A helical protein surface poses a chemical problem: its nonpolar side chains lie among polar and charged ones, and a binder must bury the former without stranding the latter away from water. Our target is the flagellar protein FliJ from Nitrosomonas, and our binder is a nanobody, with three variable loops called CDR1, CDR2 and CDR3. Every structure and every change in binding here comes from computation, not experiment.

The target sequence: MATLHSLKRLLEHAQQQLDDSATKLARLNLKQQESEKTLKLLVDYRRSYQNRIMASAEDGIDPVEWRNYQAFIGKLDTAIGEQQKVVARSLQHTAAGHAEFHAHRRRLKSYGTLAQRHQLDHAAQLSKQEQRQQDEHTTNGISHRSRSR

The starting nanobody: EVQLVESGGRLVRTGGSLRLSCAASGYNFKRSQMGWFRQAPGKEREVVAAIIVVTGIAWYADSVKGRFTISRDNAKNTVYLQMNSLKPEDTAVYYCARKDRPTGLLLLPSEYDYWGQGTQVTVSS

Residues are numbered sequentially along each chain, not by an antibody scheme. Each step makes one swap in the binder and ranks the variant against the parent sequence, meaning the best design so far.

We begin with K30R in CDR1. The starting nanobody cannot be placed reliably on FliJ, so we do not know what the lysine touches. Once the swap is made, the binder is predicted to grip the target about as tightly as the parent sequence does. The placement stays uncertain. Arginine preserves the positive charge, which may be why little changes, and we keep K30.

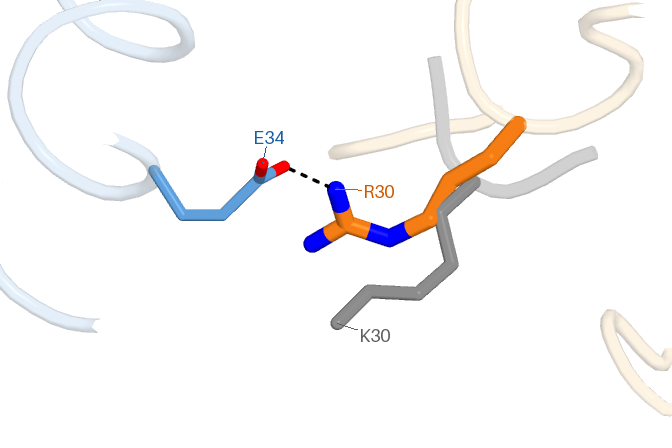
K30R near target E34, with the old side chain in gray, the new one in orange and the target's residues in blue. Throughout, dashed lines are the polar contacts of just the one model drawn; the text goes by what most predictions agree on, which may be fewer bonds.

Step two, V54Q, puts a longer, polar amide in place of a CDR2 valine whose partners are unknown. In this model, the swap appears to leave the binder worse at binding the target. No dependable contacts emerge to explain why, and the valine stays.

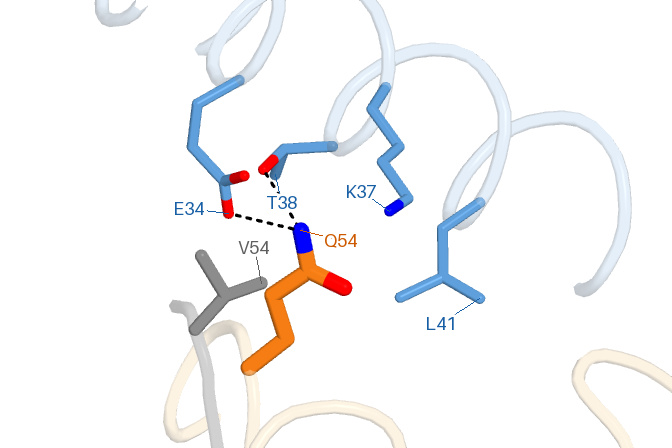
V54Q with target residues E34, K37, T38 and L41.

In CDR3, G104Y adds an aromatic ring to a glycine with no assignable contacts. The swap is predicted to weaken binding. The variant has no settled position either, though we may suspect that the loop needs glycine's flexibility or small size. We keep G104.

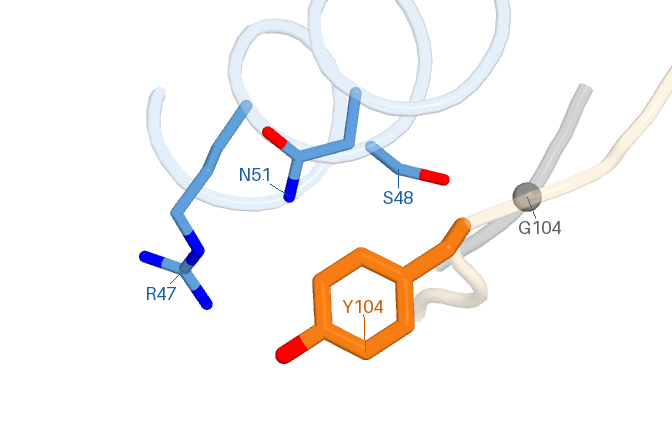
G104Y with target R47, S48 and N51, the old binder laid onto the new pose.

Step four, V54G, removes the side chain of the CDR2 valine, whose surroundings remain undefined. Predicted binding under this swap is impaired. The structure is too uncertain to give a cause, but lost nonpolar surface is one possibility. The parent sequence stands.

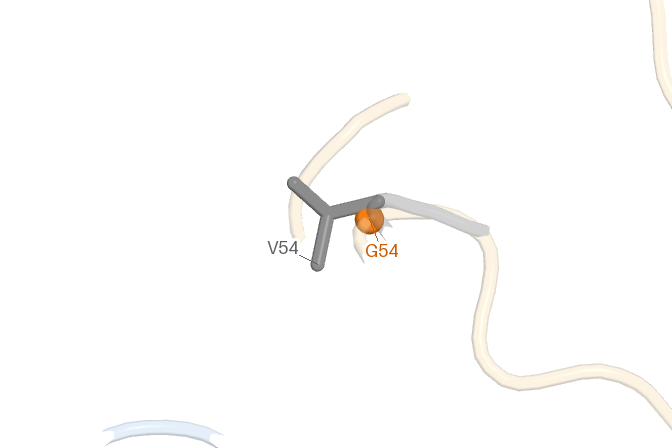
V54G, with the old binder overlaid on the new pose and no target residue close enough to draw.

V54S gives the same unplaced valine's position a small side chain with a hydroxyl. Swapping in serine is expected to leave the nanobody a weaker binder. We again have no trustworthy interface to read; serine may be too small, too polar or both, and it is set aside.

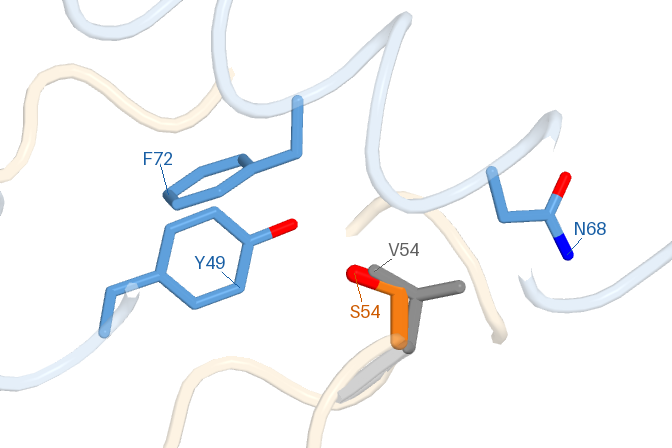
V54S with target Y49, N68 and F72, the old binder superimposed on the new pose.

V54T, also made without known contacts, keeps valine's branched shape and exchanges a methyl for a hydroxyl. With threonine in place, the binder is predicted to hold the target more loosely than the parent sequence does. Its docking is unresolved, but the comparison suggests that nonpolar character matters as well as shape. Valine remains.

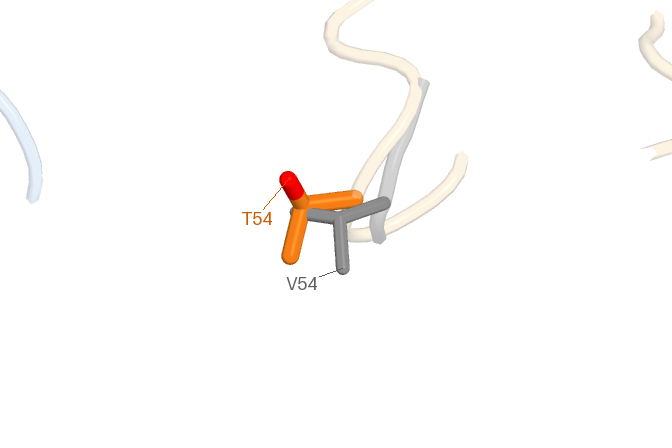
V54T, with the old binder laid onto the new pose and no target residue within drawing distance.

Step seven, I57Y, replaces a CDR2 isoleucine, its partners likewise undetermined, with a larger aromatic residue. The modelled binder appears worse at binding the target. Its position is doubtful, so contacts cannot account for the result, and we retain I57.

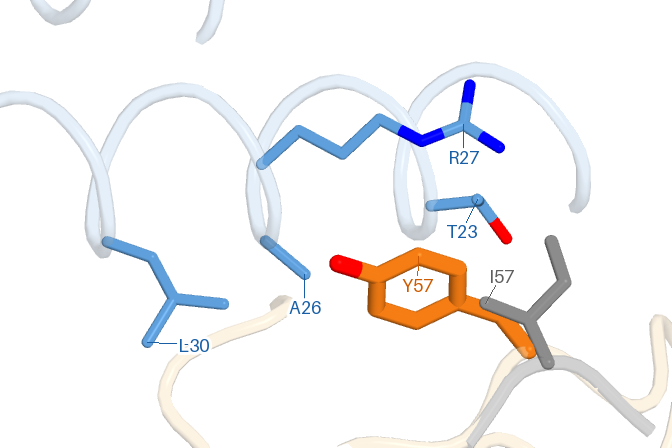
I57Y with target T23, A26, R27 and L30, the old binder overlaid on the new pose.

R31Y exchanges a flexible, positively charged CDR1 side chain, with no established contacts, for a neutral ring. The swap greatly strengthens predicted binding. The nanobody now takes a well-defined position, with its Y31 resting against target K37. A tyrosine ring can lie along lysine's hydrocarbon stem, whereas arginine would bring like charges together, so the gain plausibly combines better packing with less repulsion. R31Y enters the parent sequence.

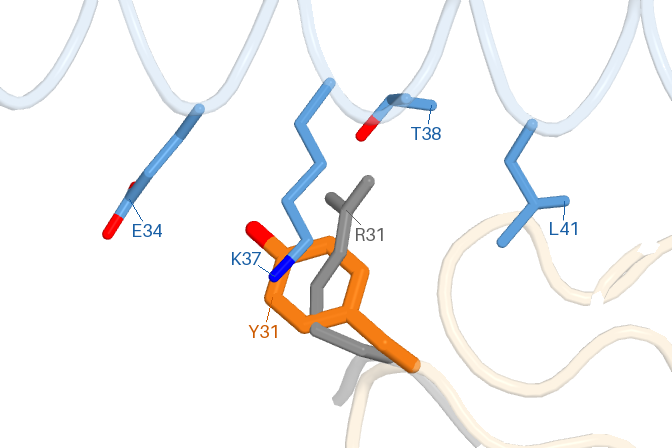
R31Y with target residues E34, K37, T38 and L41.

Step nine is V54N. In the new parent sequence, the valine sits against target T38. Computed binding under this swap is severely impaired, and the binder no longer has a reliable placement. Threonine offers a methyl group that valine can cover, and a polar amide probably gives up too much hydration to do the same job. We keep valine.

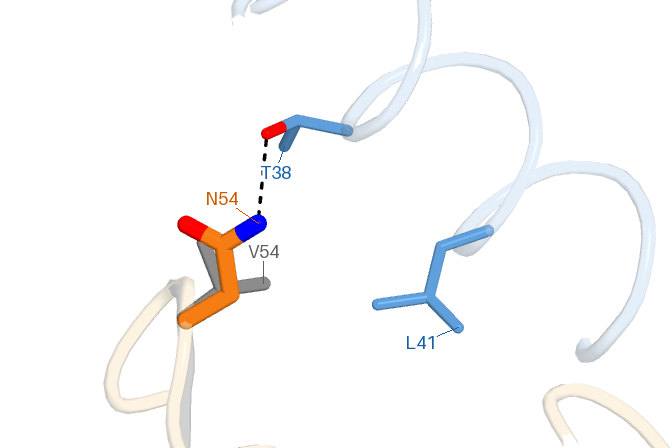
V54N beside target T38 and L41.

Q33Y alters a CDR1 glutamine that both lies against target Y45 and hydrogen-bonds to it. Swapping in tyrosine is predicted to make the nanobody a far weaker binder. The complex becomes too uncertain to show new contacts. Perhaps a rigid ring cannot fit where the slimmer glutamine meets the target's own ring. Q33 stays.

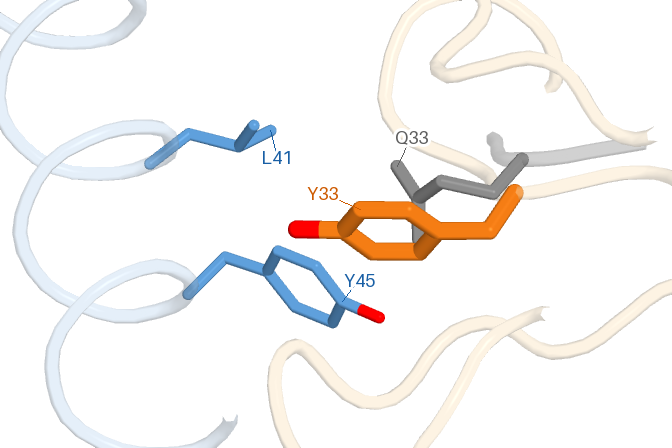
Q33Y beside target L41 and Y45.

G104M changes the CDR3 glycine, whose backbone we can now see hydrogen-bonding to target S48. Once methionine is there, the binder is expected to grip more loosely than the parent sequence does. M104 only grazes target S48 and Y49, and the backbone bond is gone. Target Y45 also loses its hydrogen bond from binder K99 and its packing with binder L106. As with tyrosine, a bulky side chain may disturb the loop's path, so we keep glycine.

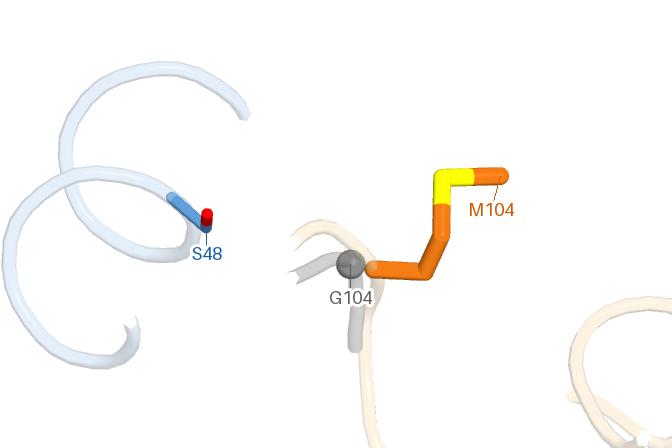
G104M beside target S48.

Step twelve, L107T, puts a smaller, more polar residue in place of a CDR3 leucine that leans on target Y69. In this model, the swap appears to leave the binder better at binding the target. Yet T107 makes only glancing contact with target Y49 and Y69, while binder P102 stops packing against target Y45, and binder L105 against target Y69. These contacts do not explain the gain, although a less crowded loop might. We carry L107T forward alongside R31Y.

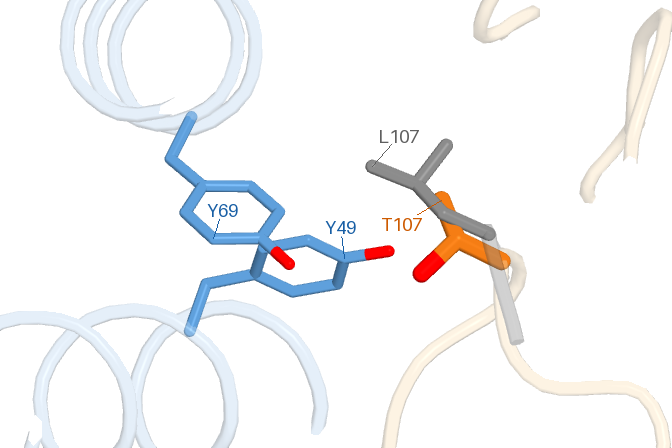
L107T with target Y49 and Y69.

T55V replaces a hydroxyl with a methyl on a CDR2 threonine that rests on target L42. The swap leaves predicted binding essentially unchanged. V55 meets the same leucine, and new packing appears between binder I52 and target F72, binder I57 and target L76, and binder L105 and target Y69. Either small branched residue seems adequate, and extra contacts need not bring a benefit. The parent sequence keeps T55.

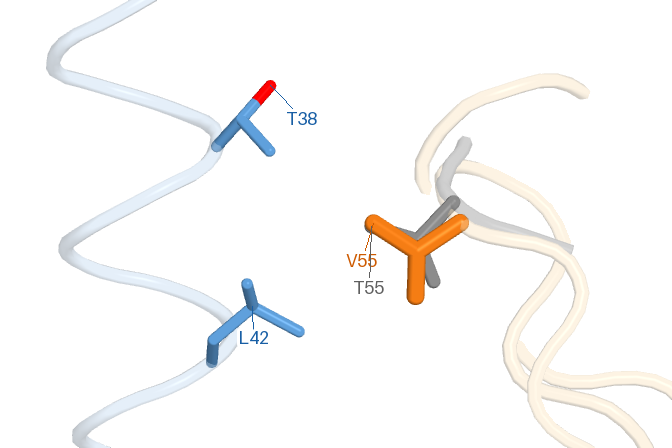
T55V with target T38 and L42.

V54H brings an imidazole ring to the position where valine covers target T38. Modelled binding under this swap is sharply impaired. Notice that H54 still packs against that threonine and even adds a hydrogen bond to it. The bond presumably fails to repay the cost of accommodating a larger, polar group. A need for a compact nonpolar side chain would fit all the variants we have seen here, and V54 is retained.

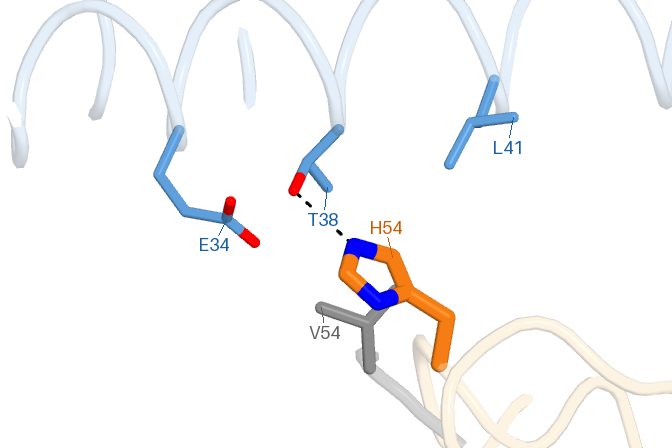
V54H with target E34, T38 and L41.

Step fifteen, L105G, strips the side chain from a CDR3 leucine lying against target Y49 and R52. Swapping in glycine is predicted to leave the nanobody a stronger binder. G105 merely brushes target Y49, R52 and Y69, but contacts shift elsewhere. Binder Y31 gains packing with target L41, and the backbones of binder Y31 and Q33 now hydrogen-bond to target Y45. In exchange, the side chains of binder Q33 and K99 lose their bonds to that tyrosine, and binder D62 leaves target V64. A smaller, more flexible residue may let CDR1 seat more closely. L105G joins the parent sequence.

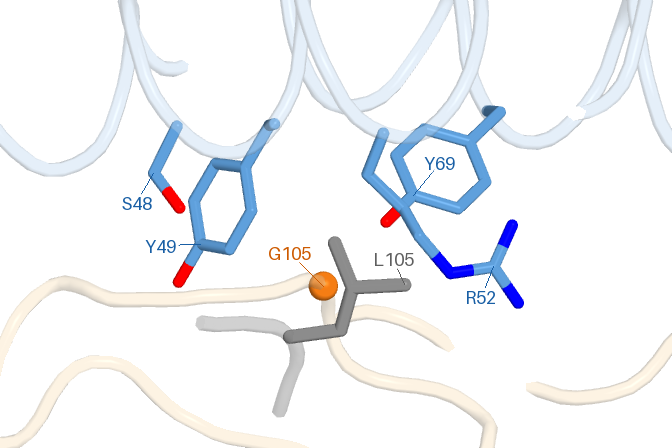
L105G with target S48, Y49, R52 and Y69.

L106Q changes the neighboring leucine, which nestles among target Y49, Y69 and F72 and makes a backbone hydrogen bond to Y69. With this swap made, the binder's predicted grip is looser than that of the parent sequence. Q106 hydrogen-bonds to target Y45 but keeps only the packing with Y49. Binder Y31 and Q33 lose their backbone bonds to target Y45, and Q33 its bond to target Y49. An amide is probably a poor filler for this aromatic cluster, and it may compete with CDR1 for Y45. We keep leucine.

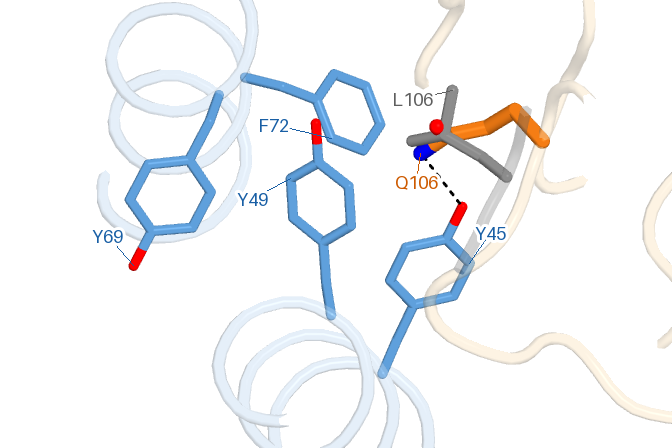
L106Q with target Y45, Y49, Y69 and F72.

W59S substitutes a small polar residue for a CDR2 tryptophan that lies across target N68 and F72. In the model, the swap appears to leave the binder far worse at binding the target. The variant cannot be docked with any certainty. Serine likely cannot replace the broad surface of the indole ring, and W59 stays.

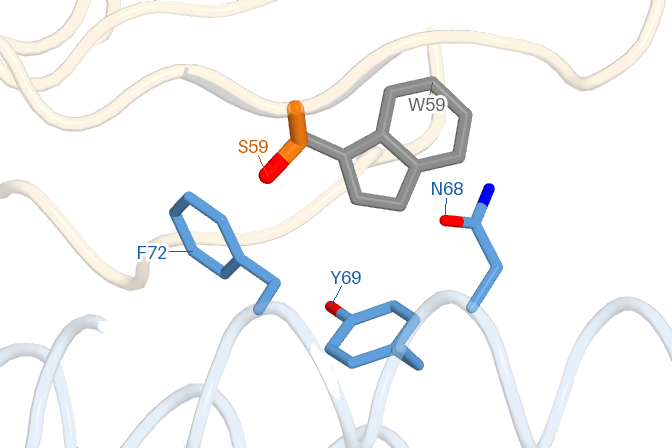
W59S with target N68, Y69 and F72, the variant laid onto the earlier design's pose.

The best design overall carries R31Y, L105G and L107T. It is predicted to bind far better than the starting nanobody, and its interface is modelled with confidence.

Its sequence: EVQLVESGGRLVRTGGSLRLSCAASGYNFKYSQMGWFRQAPGKEREVVAAIIVVTGIAWYADSVKGRFTISRDNAKNTVYLQMNSLKPEDTAVYYCARKDRPTGGLTLPSEYDYWGQGTQVTVSS

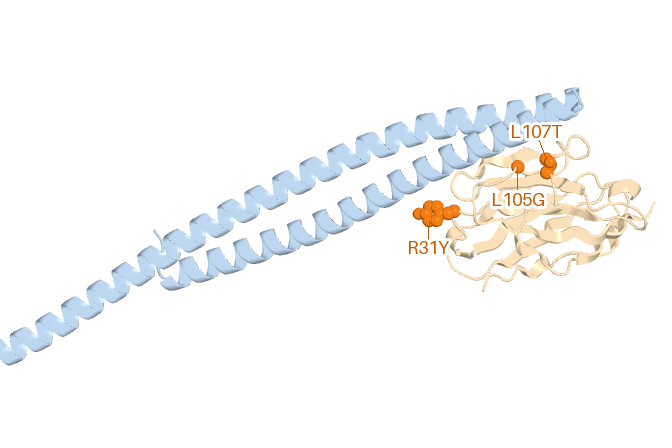
The whole final complex, with the target in pale blue, the binder in pale orange and the side chains that differ from the start as orange spheres.

What, then, does FliJ want from a binder? The predictions favor nonpolar cover for the target's aromatic cluster of Y45, Y49, Y69 and F72, including a leucine at binder position 106 and a broad ring at 59. Binder I52 and I57 extend that cover to target L76. Nearby, they favor a neutral aromatic at binder position 31, against target K37 and L41, and a valine at 54, against target T38. Binder position 55 accepts threonine or valine beside target L42.

The favored polar contacts lean heavily on the backbone. Binder Y31 and Q33 use theirs to engage target Y45, with the glutamine also bonding to target Y49, and binder G104 uses its own to reach target S48. The modelled interface also includes bonds from binder A58 to target K75 and from framework Y60 and K65 to target N68, plus a salt bridge from binder E111 to target R52, though no step tests these.

In CDR3, the predictions favor glycine at 104 and 105 and threonine at 107, leaving small residues on either side of L106. They argue against bulk at binder position 104, tyrosine at 33 or 57, arginine at 31, polar residues or glycine at 54, and serine at 59. They also warn against trading a snug nonpolar fit for a new hydrogen bond, an exchange that lowers predicted binding at both 54 and 106.